# Side-chain changes in a nanobody against TadA

The target was the tRNA(Arg) A34 adenosine deaminase TadA from Burkholderiaceae.

Target sequence: MNIEKASTASTLSGTDLSLLRAAIDLAEESKKSGRHPFAAIVANERGEIIATAGNNSMPPEGDPTQHAELAAAAKAAKLLSPDELAKCTLYTSAEPCCMCSGAIYWCNIGRVVYALSEHRLLTLTGDHPENPTFSLPCREIFLRGQRHIEVVGPLLEEEAEQSHIGFWGEGA

Starting nanobody, numbered sequentially along the chain: EVQLVESGGGLVQTGDSLRLSCAASGSTSDIKMMAWFRQAPGKQRELVARVYGEGDLMYADFAKVRFTISRDTAKQTVYLQMSSLRPEDTAVYYCAVDTLRDLYWGQGTQVTVSS

Co-folded model of the target and the binder:
Amino acid sequence: MNIEKASTASTLSGTDLSLLRAAIDLAEESKKSGRHPFAAIVANERGEIIATAGNNSMPPEGDPTQHAELAAAAKAAKLLSPDELAKCTLYTSAEPCCMCSGAIYWCNIGRVVYALSEHRLLTLTGDHPENPTFSLPCREIFLRGQRHIEVVGPLLEEEAEQSHIGFWGEGA
Amino acid sequence: EVQLVESGGGLVQTGDSLRLSCAASGSTSDIKMMAWFRQAPGKQRELVARVYGEGDLMYADFAKVRFTISRDTAKQTVYLQMSSLRPEDTAVYYCAVDTLRDLYWGQGTQVTVSS
Repeated sequence: MNIEKASTASTLSGTDLSLLRAAIDLAEESKKSGRHPFAAIVANERGEIIATAGNNSMPPEGDPTQHAELAAAAKAAKLLSPDELAKCTLYTSAEPCCMCSGAIYWCNIGRVVYALSEHRLLTLTGDHPENPTFSLPCREIFLRGQRHIEVVGPLLEEEAEQSHIGFWGEGA
Repeated sequence: EVQLVESGGGLVQTGDSLRLSCAASGSTSDIKMMAWFRQAPGKQRELVARVYGEGDLMYADFAKVRFTISRDTAKQTVYLQMSSLRPEDTAVYYCAVDTLRDLYWGQGTQVTVSS
């Protein structure tokens, strides 16, 4: 199975896969630092990284809104104009939830590439109280907006799920 | 948490060189990117140059020929070597550091280039 056959996007590049793997690697870093295993990267159209972020959703150091995608988008918005952001891609280790999708939209980011689908993430997290998944696809959210946002994913799900195995207590 | 201390700014003449330094301290093991931005009076802050990791460099178009960014990972310090300075380079220069946790800024160092 190749990407063109399984995906709604036909524009996936080798740079996209490299940056998505970098986000997956950063998610493992987030886990090793004692955070939830999520990370995101914003890169420009030349594939140059503008911002990175991991998860910081747990008190007292963080709060529930500090998801990796929201943080990466917010950082990029402090550094680039909306016209520049429209040409950026956000790469994320997991499908953005509805909150992060809203942040991506408001930051004017034009493209999202995600690894682990929210559906597959749910099979790993179950009913864990620190990650009560919303089960609302980011594509449905972006279709309600006033501009087009290209979405590519899921991709590399087997690689992306590795940081989650054993982290959530396996249905604890 | 990361603290940043910039140094090396000052008043110079057109054509002079300056070297800016920015030393990072605190929780520095997670630094992904170190960068220089500048802000002239009445203008938006703009990227000058950044280094991702240890050697992945990016320059703004105005900086490509005259400025050189480098990072000393052992000292967690980023430098900006500025050559052939012009009055339009007059600005406050800010060090920035991106980690997985947050984006940190220095307090800025003034560079003034007189004609």

All structures and outcomes described here were computed, and none was measured in the laboratory.

## Met58 to Phe

In the starting binder, Met58 of CDR2 lay against target Glu48 and Ile50. Changing it to Phe was computed to be highly unfavorable. No reliable binding geometry emerged, perhaps because a rigid ring could not fit where the flexible methionine had.

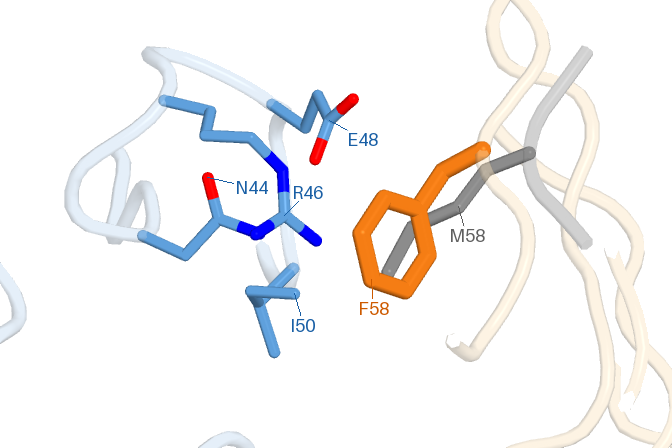
Binder Met58 to Phe, with the old side chain gray, the new one orange, and target Asn44, Arg46, Glu48 and Ile50 blue. Only one of the repeated predictions is pictured each time, with dashes for its possible hydrogen bonds; the description keeps to bonds found in a majority of the models.

## Thr99 to Val

Binder Thr99, in CDR3, made a backbone hydrogen bond to target Lys75. Val was predicted to destabilize the complex severely, and the nanobody's placement became uncertain. Val keeps the backbone and a similar shape, so the lost hydroxyl may have supported the loop's conformation.

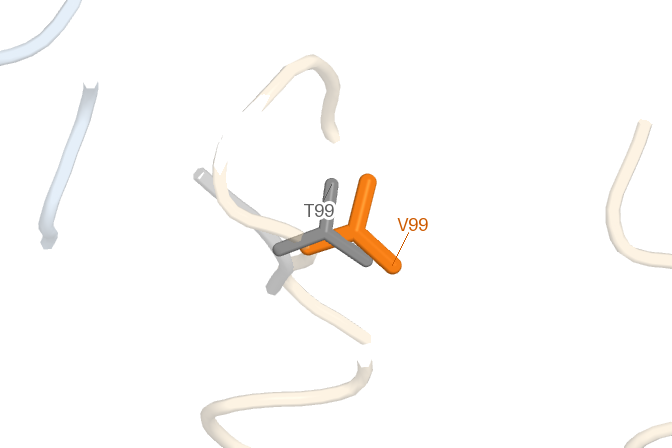
Binder Thr99 to Val, with no target residue near enough to draw.

## Arg101 to Tyr

Binder Arg101, in CDR3, rested on target Arg35, bringing positive charges together. Tyr was predicted to boost binding, and this design became the running best. The tyrosine hydrogen-bonded to target Ser33 and contacted Arg35, Gly54 and Asn56. These gains and the relief of repulsion probably outweighed contacts lost by binder Asp98 and Leu103.

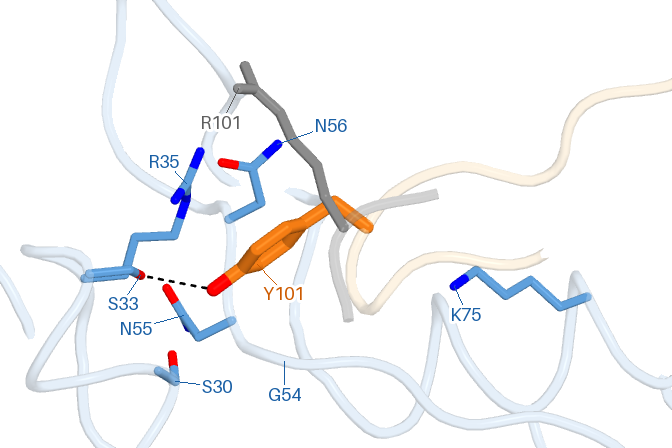
Binder Arg101 to Tyr, among target Ser33, Arg35, Gly54 and Asn56.

## Asp98 to Asn

In the running best, Asp98 of CDR3 formed a salt bridge with target Lys75. With Asn, predicted binding was much weaker. The complex had no dependable arrangement, possibly because Asn gave up the charge while being too short to find replacement partners.

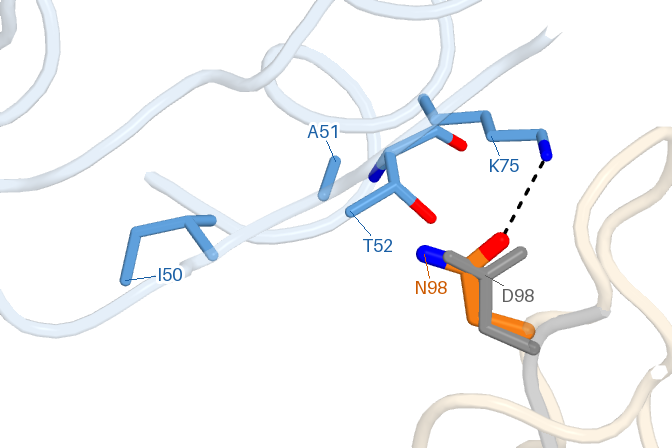
Binder Asp98 to Asn, near target Ile50, Ala51, Thr52 and Lys75.

## Met33 to Ile

Binder Met33, in CDR1, only grazed target Ile49, Ile50 and Leu79. Ile was predicted to stabilize the complex and joined Tyr101 in the running best. Its branched side chain settled against target Ile49 and Ile50, suggesting a closer hydrophobic fit. Binder Lys32 and Leu103 also gained contact with target Leu26 and Leu79, respectively, and binder Asp98 regained a hydrogen bond to target Thr52.

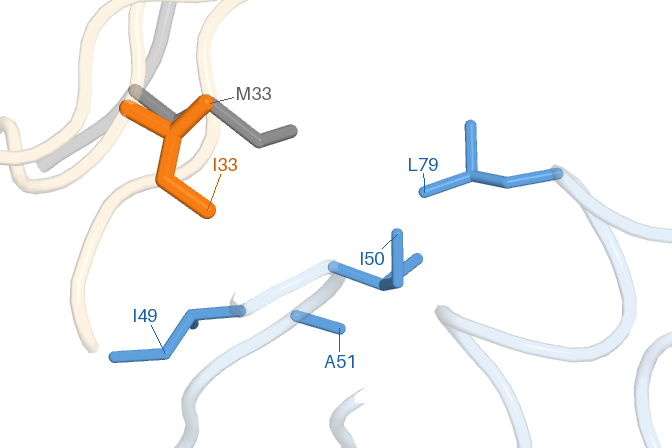
Binder Met33 to Ile, facing target Ile49, Ile50, Ala51 and Leu79.

## Asp98 to Glu

Binder Asp98 now hydrogen-bonded to the backbone and side chain of target Thr52, besides pairing with Lys75. Lengthening it to Glu was predicted to be very harmful. Glu kept the Thr52 bonds and touched target Ala51 and Lys75, but the salt bridge disappeared, and binder Ile33 left target Ile49 and Ile50. An unpaired charge in the interface may explain the penalty.

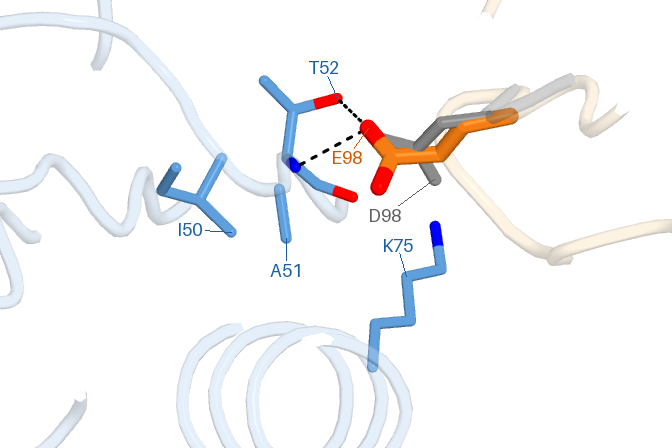
Binder Asp98 to Glu, beside target Ala51, Thr52 and Lys75.

## Met58 to Tyr

Binder Met58, still against target Glu48 and Ile50, was changed to Tyr. This was predicted to diminish binding sharply. Tyr retained the Glu48 contact but not the one with Ile50. Together with the Phe design, this suggested that the site accommodates aromatic rings poorly.

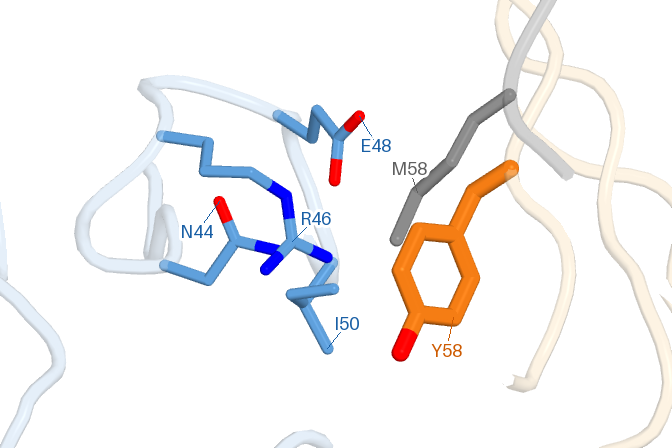
Binder Met58 to Tyr, with target Asn44, Arg46, Glu48 and Ile50.

## Leu100 to Phe

Binder Leu100, in CDR3, nestled among target Leu26, Glu29, Ala53 and Gly54, with a backbone-to-backbone hydrogen bond to Gly54. Phe was computed to be strongly unfavorable. It kept that bond and reached target Ser30, Ala39 and Thr52, but left Glu29, while binder Lys32, Ile33 and Asp98 lost contacts. The larger ring probably fitted at its neighbors' expense.

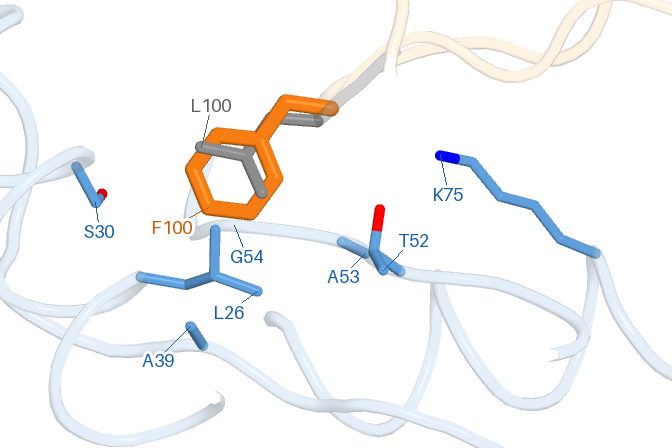
Binder Leu100 to Phe, among target Leu26, Ser30, Ala39, Ala53 and Gly54.

## Tyr52 to Glu

Binder Tyr52, in CDR2, leaned on target Ile49. Substituting Glu made predicted binding far weaker, with no well-defined bound position. A carboxylate was presumably a poor replacement for a ring beside a hydrophobic side chain.

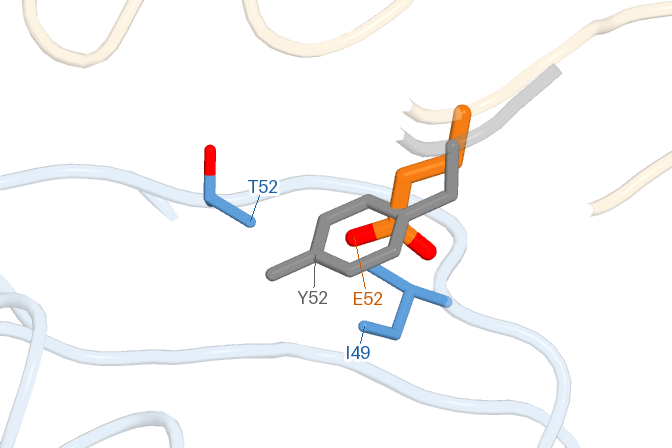
Binder Tyr52 to Glu, near target Ile49 and Thr52.

## Lys32 to Leu

Binder Lys32, in CDR1, touched target Leu26 and formed a salt bridge with Glu29. Leu was predicted to destabilize the complex greatly. It contacted target Leu26 and Thr52, but the salt bridge was gone, and binder Ile33 parted from target Ile49 and Ile50. Hydrophobic contact apparently could not replace the charge pair.

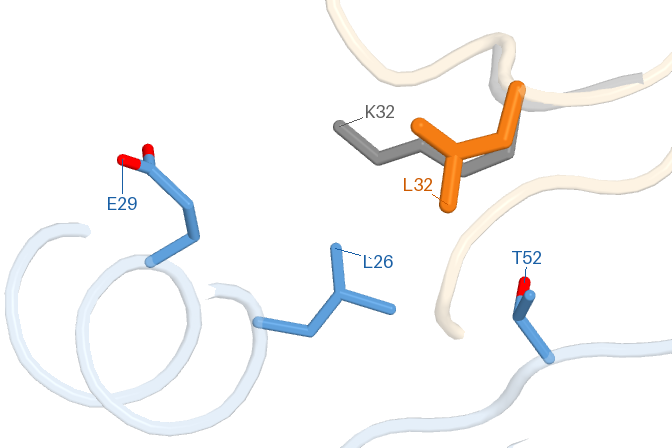
Binder Lys32 to Leu, facing target Leu26, Glu29 and Thr52.

## Asp102 to Gln

Binder Asp102, in CDR3, made only marginal contact with target Lys75. The change to Gln was computed to be unfavorable. Gln was just as peripheral, but binder Ile33 lost its packing against target Ile49 and Ile50, and binder Asp98 lost a hydrogen bond to target Thr52. The effect may therefore have been indirect.

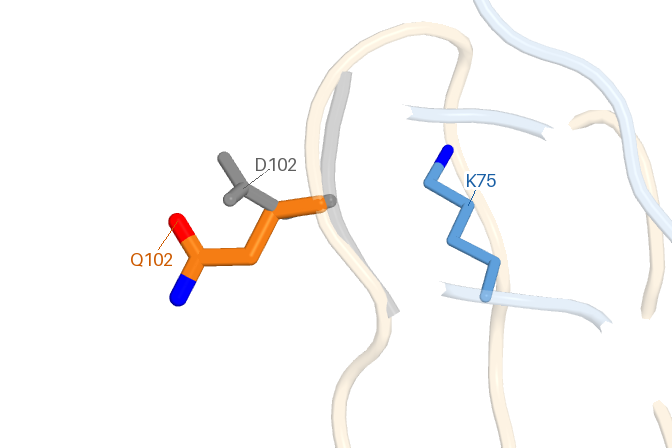
Binder Asp102 to Gln, beside target Lys75.

## Leu100 to Val

Binder Leu100, seated against target Leu26, Glu29, Ala53 and Gly54, was shortened to Val. This was predicted to be very harmful, and no trustworthy complex was obtained. Although hydrophobic, Val probably lacked the reach to fill the pocket.

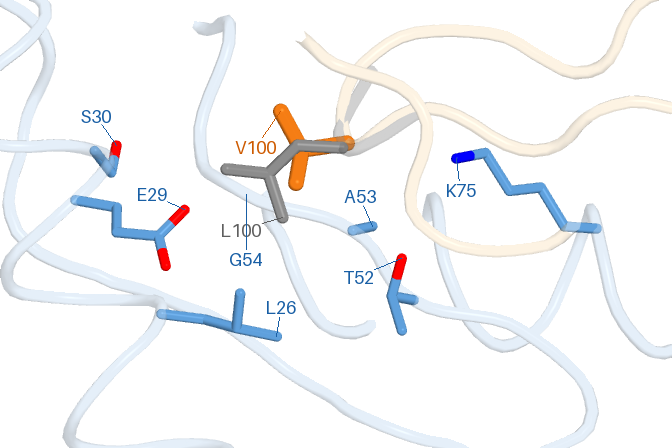
Binder Leu100 to Val, among target Leu26, Glu29, Ala53 and Gly54.

## Asp98 to Gln

Binder Asp98, with its hydrogen bonds to target Thr52 and salt bridge to Lys75, was changed to Gln. Predicted binding was stronger, and Gln98 entered the running best alongside Ile33 and Tyr101. Gln hydrogen-bonded to the backbone of target Ile50 and Thr52 and lay against Ala51. Binder Leu100 and Tyr101 gained contacts, whereas Lys32 and Ile33 lost some.

The salt bridge thus appeared replaceable. Gln probably combined the reach that Asn lacked with a neutral, hydrogen-bond-donating amide that Glu lacked.

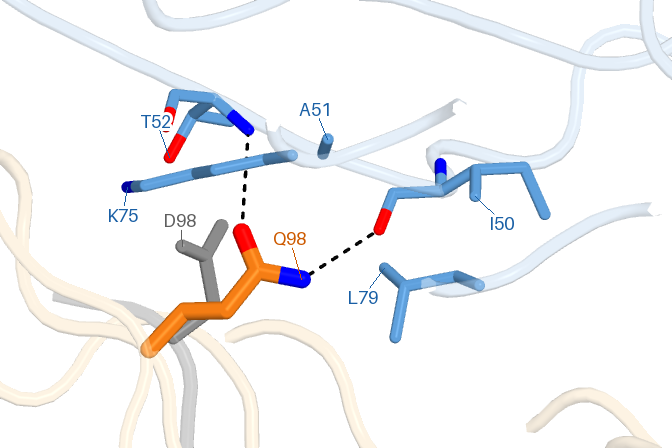
Binder Asp98 to Gln, alongside target Ile50, Ala51, Thr52 and Lys75.

## Leu100 to Thr

Binder Leu100 now touched target Thr52 in addition to its earlier partners. Thr was predicted to diminish binding greatly. Only its backbone bond to target Gly54 survived, and binder Tyr101 lost its hydrogen bond to target Ser33. A small polar side chain likely left the pocket unfilled.

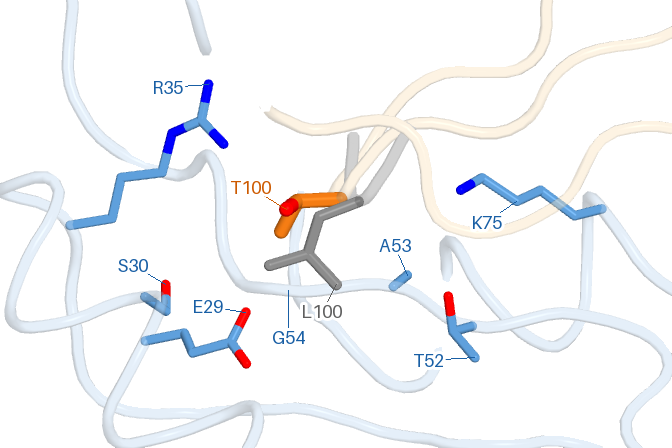
Binder Leu100 to Thr, near target Glu29, Thr52, Ala53 and Gly54.

## Tyr59 to Arg

Binder Tyr59, in CDR2, merely brushed target Arg46. Arg was predicted to be harmless but offered no gain, so it was not kept. It made no persistent target contact, consistent with a position at the edge of the interface.

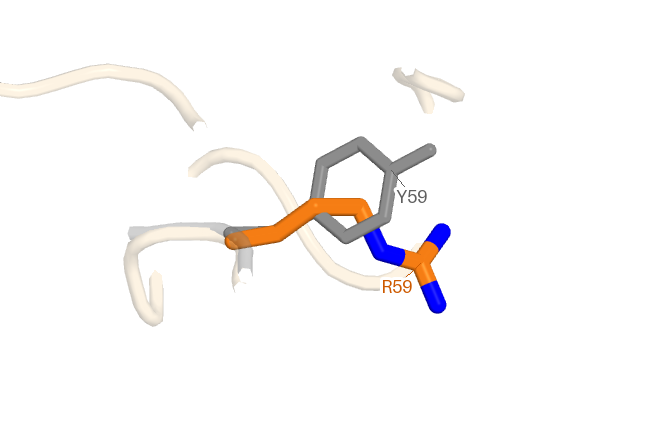
Binder Tyr59 to Arg, with no target residue within drawing range.

## Arg50 to Ser

Binder Arg50, in CDR2, hydrogen-bonded to the backbone of target Ile49. With Ser, predicted binding was about the same, and the running best retained Arg. Ser scarcely reached Ile49, which suggested that the hydrogen bond contributed little overall.

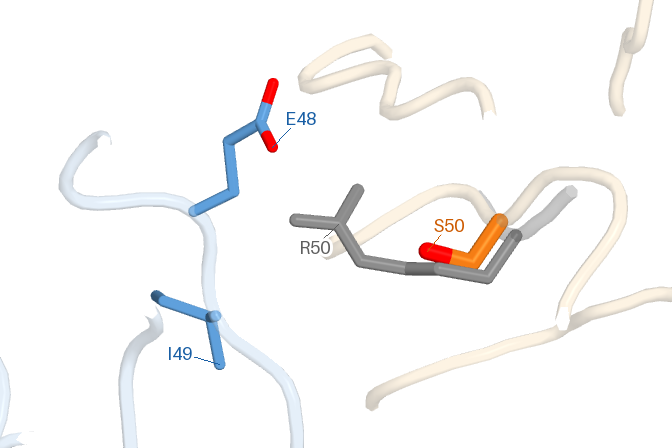
Binder Arg50 to Ser, beside target Glu48 and Ile49.

## Leu100 to Arg

Binder Leu100, enclosed by target Leu26, Glu29, Thr52, Ala53 and Gly54, was changed to Arg. This was computed to be highly unfavorable, leaving the bound arrangement unresolved. A long, charged side chain probably did not suit this compact site, despite the nearby Glu29.

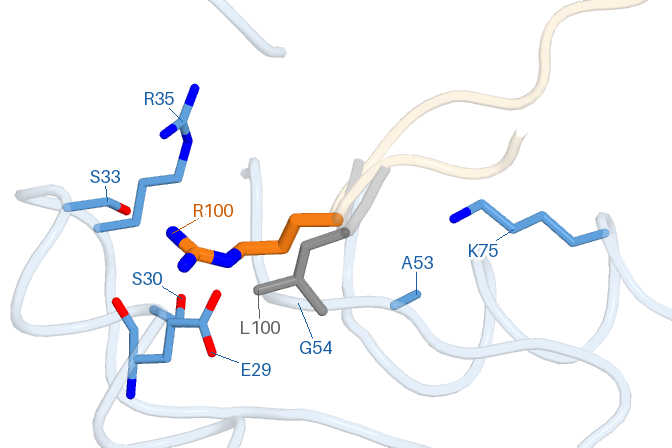
Binder Leu100 to Arg, overlaid on the earlier design's pose, with target Glu29, Ser33, Arg35 and Gly54.

## Ile33 to Lys

In the running best, Ile33 rested against target Ala51. Lys was predicted to destabilize the complex severely, and the nanobody could not be placed reliably. Burying a charge in hydrophobic surroundings was the likely cost.

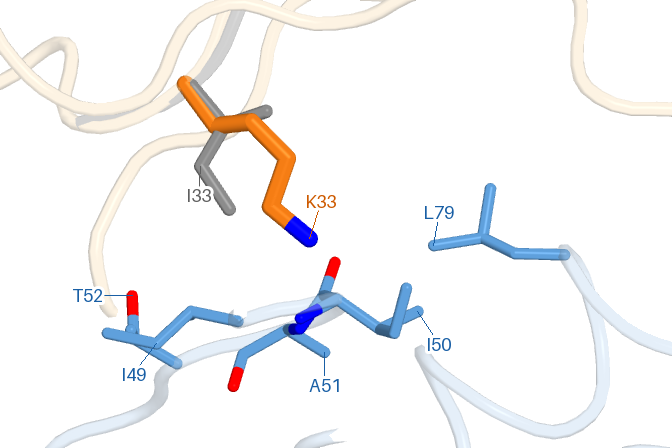
Binder Ile33 to Lys, overlaid on the earlier design's pose, with target Ile49, Ile50, Ala51 and Leu79.

## Met33 to Ile, Asp98 to Gln and Arg101 to Tyr together

The best design overall carried these three changes. Its predicted binding was much stronger than the starting nanobody's, and its interface was modelled with confidence.

Final sequence: EVQLVESGGGLVQTGDSLRLSCAASGSTSDIKIMAWFRQAPGKQRELVARVYGEGDLMYADFAKVRFTISRDTAKQTVYLQMSSLRPEDTAVYYCAVQTLYDLYWGQGTQVTVSS

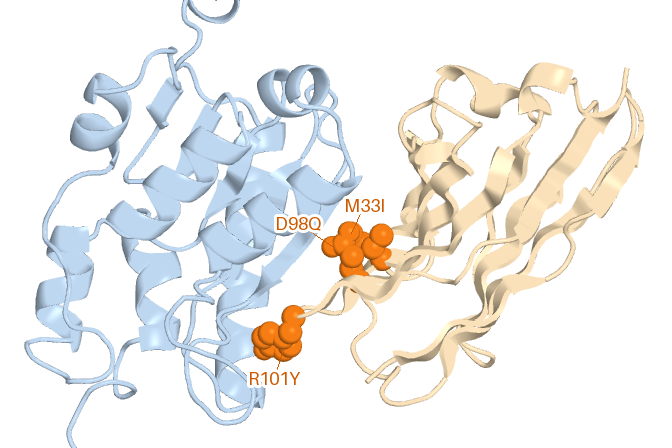
The final complex, with the target pale blue, the binder pale orange, and binder Ile33, Gln98 and Tyr101 as orange spheres.

## What the predictions favor against TadA

The predictions centered the interface on CDR3. They favored Leu at binder position 100, in the pocket by target Leu26 and Ala53, over larger, smaller or charged alternatives. Position 101 preferred Tyr to a positive charge beside target Arg35. Position 98 did best with Gln reaching the backbone of the target's Ile50 to Thr52 strand, with Asp next and both Asn and Glu far behind. Binder Thr99 and Asp102 were worth keeping, although their direct contacts did not explain why.

Elsewhere on the binder, the predictions favored Lys32 opposite target Glu29, hydrophobic Ile at 33, Tyr52 against target Ile49, and flexible Met at 58. Framework Phe37 and Trp105 contacted target Leu79 but were never varied. Binder positions 50 and 59 each tolerated the one change tried.

The predictions argued against rings at binder positions 58 and 100, new charges at 33, 52 and 100, and trading the Lys32 salt bridge for hydrophobic contact.